Editing an antibody against a Rieske domain-containing protein

The target, a Rieske domain-containing protein: MAESGFEKVAETSELSPGEMKSVQLSQEELCLANVDGNFYAIENSCSHMGGPLASGELDGEQVECPLHGAIFNVVTGEVQNPPARDGVQAREVRISGNDILVGPPKP

The starting antibody Fv, numbered sequentially along each chain: VH: QVQLVESGGGVVQPGGSLRLSCAASGFLFELYAMHWVRQVPGKGLEWVAIIKDDGITKYYADSVQGRFTISRDNSKKTLFLRMNSLRAEDTAVYYCAKQHHSDKTFRYWGQGTLVTVSS VL: DIQMTQSPSTLSASVGDRVTITCRASQGIDDWLAWYQQKPGKAPKLLIYKATSLKSGVPSRFSGSGSGTEFTLTITSLQPEDFATYYCQQTGGLSTFGQGTKVEIK

In silico complex, binder last:
């Protein structure tokens, strides 16, 4: 059972370290990333032109959008390189057994 | 996971032709510029060609200009290099490489395919 | 074309040594420079991008410096797995590589 505000989006076996995948949370598409065994979730839509971040490239905590190469931090959602100028929303992530749960927006 | 697998290498006589393929998987191939890079065994890396994601914009090293043609089939996620008028100095391992957007580096390479041009 | 001149061509070193490899561009390339490591029978592996940025998973004993026309790769304490050939690459124009530096065990 998910805790208040957390929903299961995937299982830990679905995503190896250094991988990303698109997951659905209610009506929102998220980029789920495994960074050295830690899981993080941000909006999947790049703030520049809507590119699918989960289909981009992950280097440590940095994800590069596949359209024009904007870079975001997957932990915080902060923009780290042009052409994007704004960050994307990061969400809380919890692991319960083998389940990856995503919760409310991070502050 | 990003994977690039070259094929089509072999032994060919000078003046001959050969077509290399690079099968791509694990990424949106159609959004990335792709390159060929070669290496004579025991020698350094030499950039050969780029084709941009549009499938039209292409550039070549001077050493291969007019003899080699880079192309791509985005629906099959495959990169090609057609090599004509082959010379002994074209003997090398040929790698395909995926260009990173922000810094133009090659973070993913295939394992290479050997082309040997000899009589 | 932008030519990349790499030196030395070969370097003999012992485990624990500080190793410095230089790369010079024939014209300014700002920080559009990368360093790769290659071991026999393997494809090159990216170490440093944008002259100074360390790729994730690369040991911190590797560092890059420089801008414009002159660049340096430094290994502060050489380890057995670091015996390899190193290449610089400029990406400011059509990509070109330096000739390579083979780091050999002394």
């Amino acid at each position: 059972m998910a805790e208040s505000g957390f929903e299961k989006v995937a299982e830990t076996s679905e995503l190896s370290p250094g991988e990303m995948k698109s997951v659905q949370l209610s009506q929102e598409e998220l980029c789920l990333a495994n960074v050295d065994g830690n899981f993080y979730a941000i909006e999947n839509s790049c703030s520049h032109m809507g590119g699918p971040l989960a289909s981009g490239e992950l280097d440590g905590e940095q994800v590069e959008c596949p359209l024009h190469g904007a870079i975001f931090n997957v932990v915080t959602g902060e923009v780290q390189n042009p052409p994007a100028r704004d960050g994307v929303q990061a969400r809380e992530v919890r692991i319960s057994g083998n389940d990856i749960l995503v919760g409310p927006p991070k502050p | 996971q990003v994977q690039l697998v070259e094929s089509g290498g072999g032994v060919v006589q000078p003046g001959g032709s050969l077509r290399l393929s690079c099968a791509a998987s694990g990424f949106l191939f159609e959004l990335y510029a792709m390159h060929w890079v070669r290496q004579v065994p025991g020698k350094g890396l030499e950039w050969v060609a780029i084709i941009k994601d549009d499938g039209i914009t292409k550039y070549y090293a001077d050493s291969v200009q007019g003899r080699f043609t880079i192309s791509r089939d985005n629906s099959k996620k495959t990169l090609f290099l057609r090599m004509n008028s082959l010379r002994a100095e074209d003997t090398a391992v040929y790698y395909c490489a995926k260009q990173h957007h922000s810094d133009k580096t090659f973070r993913y390479w295939g394992q290479g395919t050997l082309v040997t041009v000899s009589s | 074309d932008i030519q990349m001149t790499q030196s030395p061509s070969t370097l003999s070193a012992s485990v624990g040594d500080r190793v410095t490899i230089t790369c010079r561009a024939s014209q300014g390339i700002d920080d559009w420079l990368a360093w790769y490591q290659q071991k026999p029978g393997k494809a090159p592996k990216l170490l440093i991008y944008k002259a100074t940025s360390l790729k994730s998973g690369v040991p911190s004993r590797f560092s890059g410096s420089g801008s414009g026309t002159e660049f340096t790769l430094t290994i502060t304490s050489l380890q057995p797995e670091d015996f390899a050939t190193y290449y610089c690459q400029q990406t400011g124009g059509l990509s070109t590589f330096g000739q390579g530096t083979k780091v050999e065990i002394k």

All structures and binding effects here are model predictions, and experiments might show something different.

Mutant 1. The first edit was heavy-chain K52->E, in CDR-H2. The starting antibody could not be placed reliably on the target, so the lysine had no known partner. When the edit was modeled, the complex was stabilized, and this mutant became the current lead. The glutamate made no consistent contact with the target, so the contacts did not explain the gain. The charge reversal may have acted indirectly, through the shape of the neighboring loops.

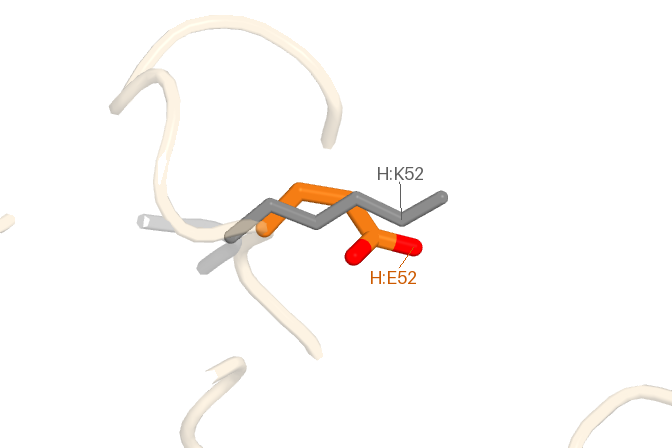
Heavy-chain K52->E, with the old side chain in gray and the new one in orange; target residues, blue in the close-ups, are too distant to appear here. These views use one predicted model apiece and draw its polar contacts as dashes; the description keeps to bonds found in a majority of the models.

Mutant 2. Light-chain S56->R changed a CDR-L2 serine that lay against the target's D59 and hydrogen-bonded to it through the serine's backbone. The prediction was a large regression from the current lead. The antibody no longer settled into a reliable position. Arginine might seem a natural partner for aspartate, but its long side chain may not have suited a spot where the backbone already sat close to the target.

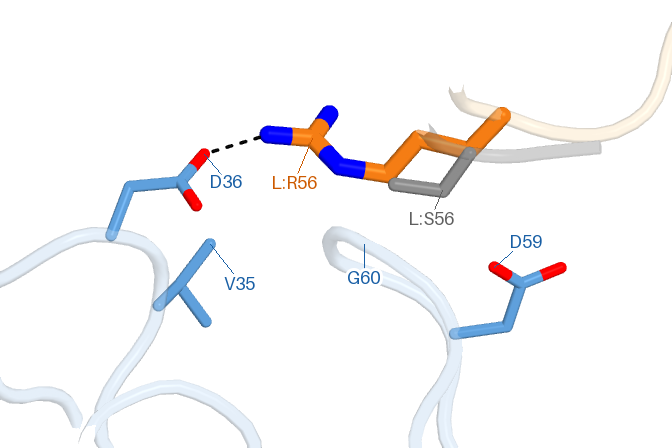
Light-chain S56->R, with target residues V35, D36, D59 and G60.

Mutant 3. Light-chain S56->H replaced the same serine, whose only partner was the target's D59. This mutant's affinity was estimated to be higher than that of the current lead, and the edit was carried forward. Histidine kept the contacts with D59, rested against the target's G60 and hydrogen-bonded to D36 in a target loop, although light-chain K55 lost touch with D59. The compact ring probably put a hydrogen-bond donor within reach of D36 without disturbing the backbone.

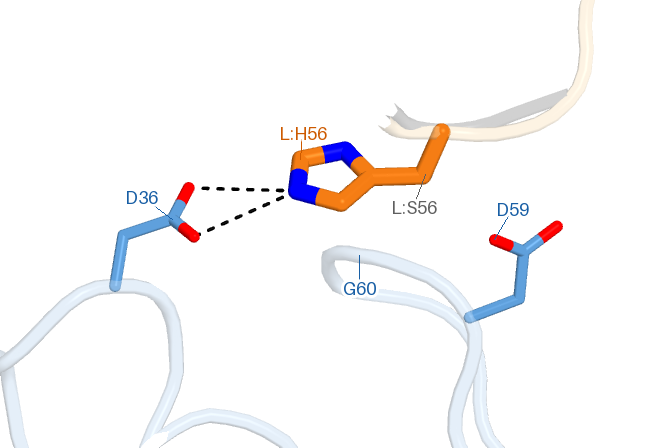
Light-chain S56->H, with target residues D36, D59 and G60.

Mutant 4. Heavy-chain H101->S altered CDR-H3. The histidine's backbone hydrogen-bonded to the target's E64, its side chain bonded to the backbone of P66, and it nestled against P66 and G69. With this edit, the antibody likely ranked far below the current lead as a binder. No dependable binding arrangement emerged. Serine can hydrogen-bond too, but it was presumably too short to reach the same partner or fill the space left by the ring.

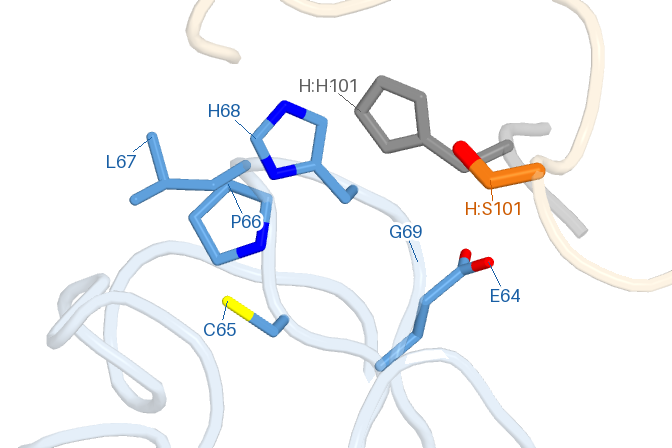
Heavy-chain H101->S, with target residues E64, C65, P66, L67, H68 and G69.

Mutant 5. Heavy-chain L28->F enlarged a CDR-H1 leucine that rested on the target's helical S55 and on P66 in a loop. In the model, the edit appeared to leave the antibody much worse at binding. Phenylalanine still touched S55 but met P52 in place of P66. Both side chains are hydrophobic, so shape was the likely problem, with a flat ring unable to sit where the branched leucine had.

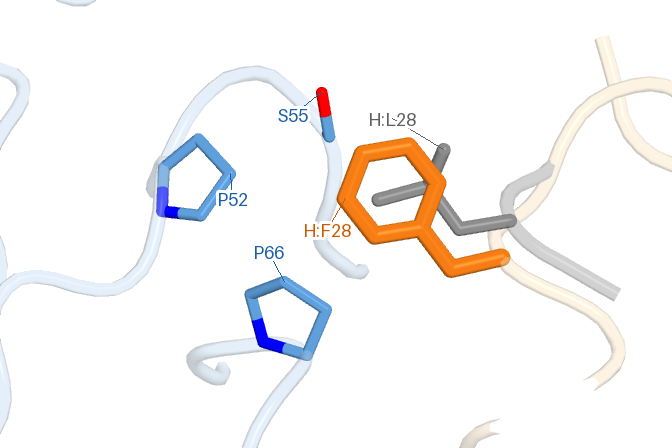
Heavy-chain L28->F, with target residues P52, S55 and P66.

Mutant 6. Heavy-chain K98->W replaced a lysine at the base of CDR-H3 that formed a salt bridge with the target's E57. When this was modeled, the complex was severely destabilized. The antibody's placement became uncertain. Tryptophan removed the positive charge and added considerable bulk, and either change could have been responsible.

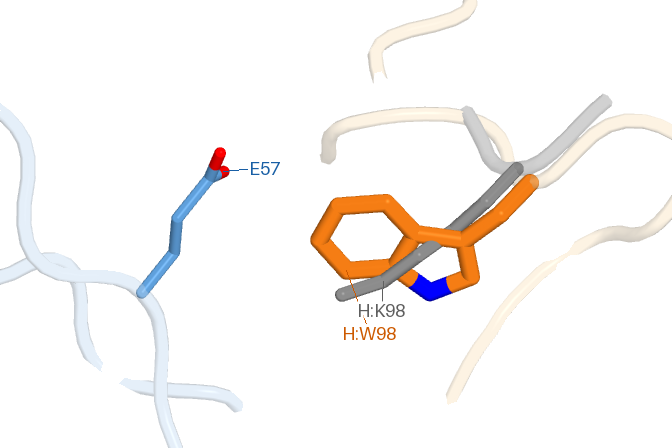
Heavy-chain K98->W, with target residue E57.

Mutant 7. Heavy-chain L28->R put a charged side chain where leucine touched the target's S55 and P66. The computed result was a steep step down from the current lead. The model could not position this mutant with any confidence. Neither serine nor proline offers a countercharge, so arginine probably gave up a good nonpolar fit for little in return.

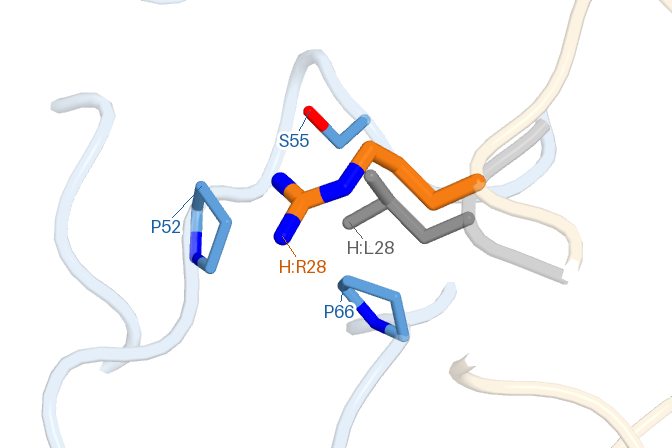
Heavy-chain L28->R, with target residues P52, S55 and P66.

Mutant 8. Heavy-chain Y32->H changed a CDR-H1 tyrosine that leaned on the target's P66. Estimated affinity was far lower than that of the current lead. There was no trustworthy complex to inspect. Aromatic rings often pair well with proline, and the smaller, more polar histidine may have been a poor substitute for tyrosine's broad face.

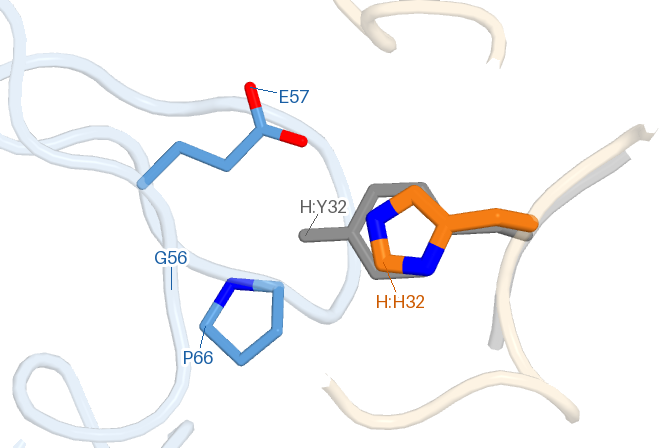
Heavy-chain Y32->H, with target residues G56, E57 and P66.

Mutant 9. Light-chain Y49->K replaced a framework tyrosine that only grazed the target's D59 and Q62. The mutant likely ranked below the current lead as a binder. That was despite a new salt bridge between the lysine and D59. An exposed ion pair can be worth little once the cost of shedding water is paid, and the tyrosine may also have supported the antibody's own loops.

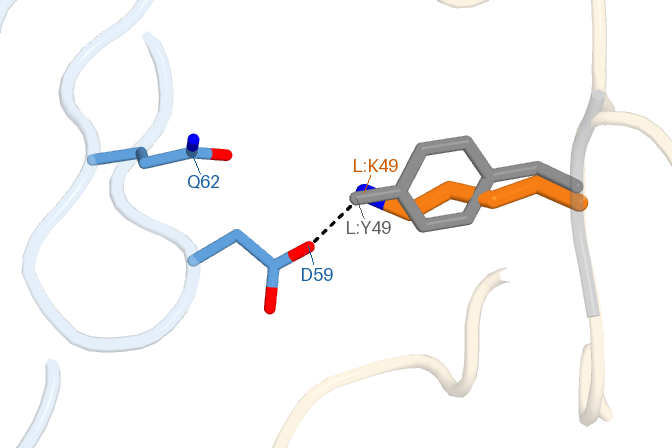
Light-chain Y49->K, with target residues D59 and Q62.

Mutant 10. Heavy-chain Y108->W enlarged a residue at the end of CDR-H3 that brushed the target's E57. In the model, the antibody appeared to bind less well than the current lead. Tryptophan touched E57 just as lightly. The larger ring gained no new partner, and the contacts gave no clear reason for the decline.

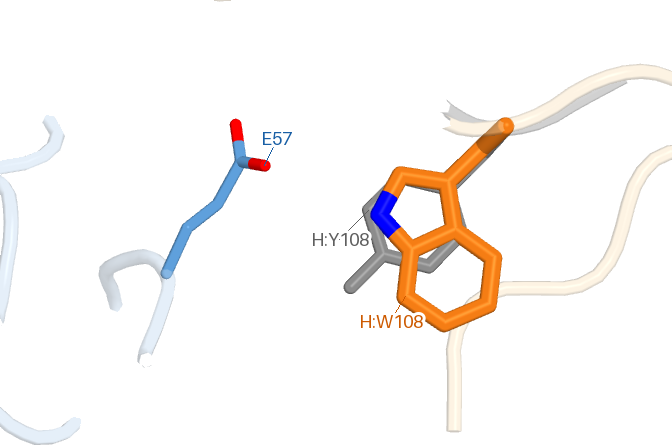
Heavy-chain Y108->W, with target residue E57.

Mutant 11. Heavy-chain L28->S swapped the leucine on the target's S55 and P66 for a small polar residue. Modeling the edit destabilized the complex greatly. Serine lost P66 and only skimmed S55, while heavy-chain Y32 picked up a contact with the target's E57. That addition apparently could not make up for the nonpolar surface that leucine had supplied.

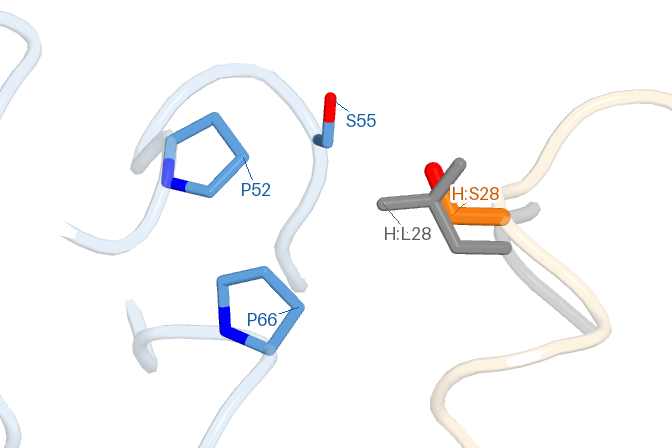
Heavy-chain L28->S, with target residues P52, S55 and P66.

Mutant 12. Heavy-chain H100->R changed a CDR-H3 histidine that lay against the target's E57 and E64 and hydrogen-bonded to both. The prediction was a large improvement, and this mutant became the current lead. Arginine formed salt bridges with both glutamates and stayed snug against E64, while heavy-chain H101 gained contact with the target's H68. Histidine is mostly uncharged at neutral pH, whereas arginine carries a full positive charge on a broad tip. That probably suited these acidic residues on the target's strands much better.

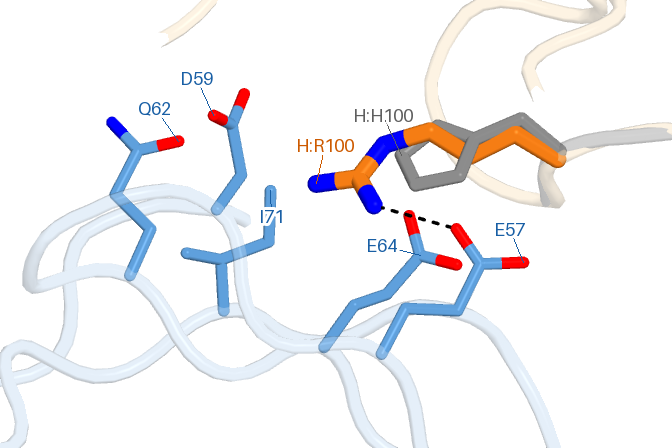
Heavy-chain H100->R, with target residues E57, D59, Q62, E64 and I71.

Mutant 13. Heavy-chain S102->H replaced a CDR-H3 serine that hydrogen-bonded to the target's E64 through both backbone and side chain. Affinity was estimated to be lower than that of the current lead. Histidine kept the backbone bond and reached the target's I71 and N81, hydrogen-bonding to the latter, but the side-chain bond to E64 disappeared. Heavy-chain R100 drew against the target's E57, and heavy-chain H101 met E64 more closely while leaving H68. The serine's bond and the original seating of the loop seemed to be worth more than the added contacts.

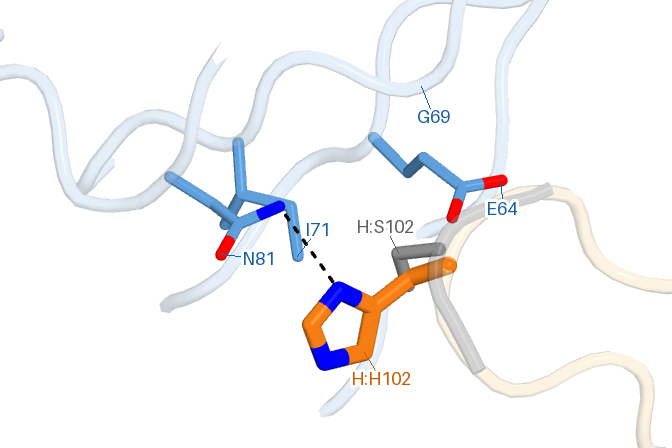
Heavy-chain S102->H, with target residues E64, G69, I71 and N81.

Mutant 14. Heavy-chain L28->S was tried in the lead that now carried heavy-chain R100, with the leucine still resting on the target's S55 and P66. This mutant likely ranked below the current lead as a binder. Serine again retained only a faint contact with S55. The penalty was milder than in mutant 11, perhaps because a firmer CDR-H3 anchor made the complex less dependent on CDR-H1.

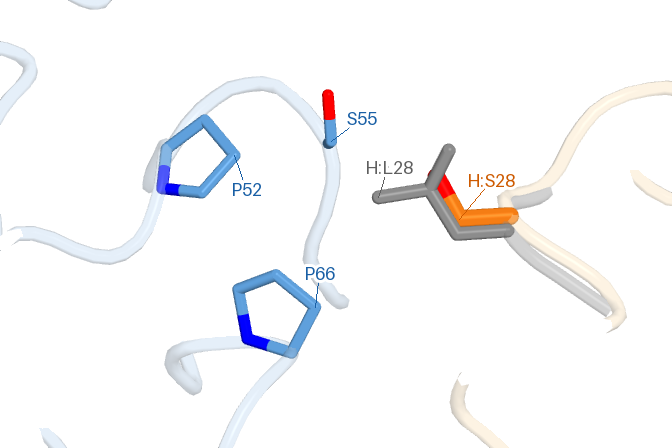
Heavy-chain L28->S in the lead carrying heavy-chain R100, with target residues P52, S55 and P66.

Mutant 15. Heavy-chain S102->R placed arginine where serine's backbone and hydroxyl bonded to the target's E64. In the model, the edit appeared to leave the antibody far worse at binding. Arginine kept the backbone bond and lay against the target's I71, but formed no salt bridge with E64. Heavy-chain R100 and H101 shifted their contacts as in mutant 13. Both larger replacements had lost the side-chain bond to E64, suggesting that this position needed a short donor.

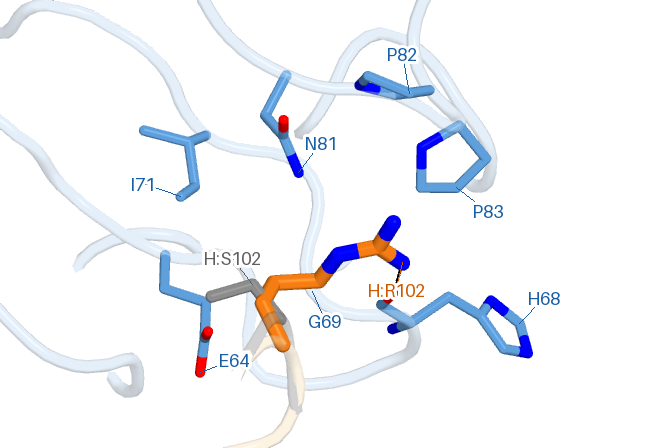
Heavy-chain S102->R, with target residues E64, H68, G69, I71, N81, P82 and P83.

Mutant 16. Light-chain H56->Q replaced the histidine that hydrogen-bonded to the target's D36, made a backbone bond to D59 and rested against D59 and G60. When the edit was modeled, the complex was strongly destabilized. Glutamine preserved the contacts with D59 and G60 but lost the bond to D36. This pointed to D36 as a likely source of histidine's advantage, with the rigid ring presenting a donor better than a flexible amide could.

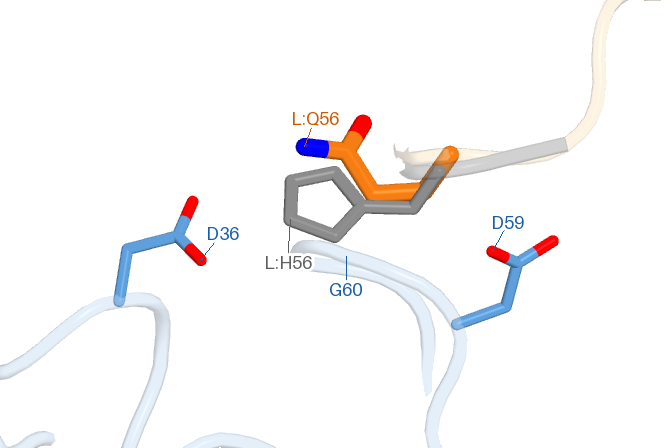
Light-chain H56->Q, with target residues D36, D59 and G60.

Mutant 17. Heavy-chain L31->M changed a CDR-H1 leucine that touched the target's P66 and L67. The prediction showed essentially no change, and the current lead was retained. Methionine kept L67 and let go of P66. A similarly sized hydrophobic residue seemed sufficient here, possibly because other heavy-chain residues already covered the proline.

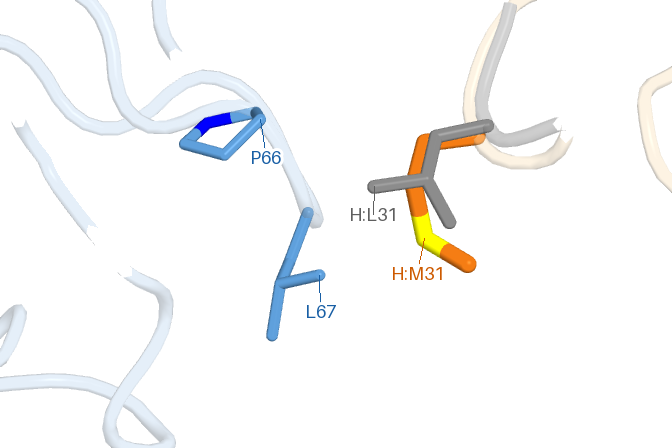
Heavy-chain L31->M, with target residues P66 and L67.

Mutant 18. Heavy-chain L28->A shortened the leucine on the target's S55 and P66 to a methyl group. Estimated affinity fell below that of the current lead. Like serine, alanine made only glancing contact with S55 and none with P66. Being nonpolar was apparently not enough without leucine's reach.

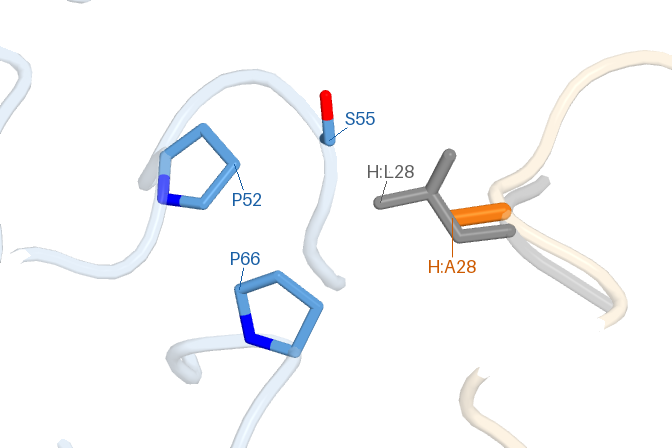
Heavy-chain L28->A, with target residues P52, S55 and P66.

The best design overall was mutant 12, which combined heavy-chain K52->E, light-chain S56->H and heavy-chain H100->R. It was predicted to bind far better than the starting antibody, and its interface was modeled with confidence.

The final sequence: VH: QVQLVESGGGVVQPGGSLRLSCAASGFLFELYAMHWVRQVPGKGLEWVAIIEDDGITKYYADSVQGRFTISRDNSKKTLFLRMNSLRAEDTAVYYCAKQRHSDKTFRYWGQGTLVTVSS VL: DIQMTQSPSTLSASVGDRVTITCRASQGIDDWLAWYQQKPGKAPKLLIYKATSLKHGVPSRFSGSGSGTEFTLTITSLQPEDFATYYCQQTGGLSTFGQGTKVEIK

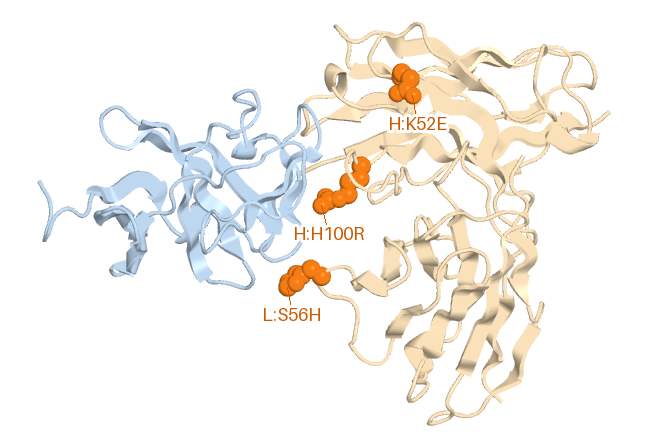
The whole final complex, with the target in pale blue, the antibody in pale orange and the side chains that differ from the start as orange spheres.

The predictions favored a binder that met the target's acidic strands with precisely placed positive charges and hydrogen-bond donors. Heavy-chain R100 spanned the target's E57 and E64, with heavy-chain K98 also pairing with E57. Heavy-chain position 101 favored histidine's ring against the target's P66, H68 and G69, and position 102 favored a small serine bonded to E64. At light-chain position 56, histidine did best, reaching the target's D36 while holding D59. Heavy-chain R107 paired with the target's D59 and heavy-chain Q1 bonded to E19, though neither was tested. Heavy-chain E52 helped without a steady contact.

Around the target's S55, P66 and L67, the predictions favored well-fitted nonpolar surfaces: leucine at heavy-chain position 28, tyrosine at 32, and leucine or methionine at 31. They argued against shrinking, enlarging or charging heavy-chain L28, and against adding bulk at heavy-chain positions 98, 102 and 108. They also argued against adding positive charge simply because an acid was nearby, as at light-chain positions 49 and 56 and heavy-chain position 102. Added charge paid off in the model at heavy-chain position 100, where the existing residue already pointed at the target's glutamates.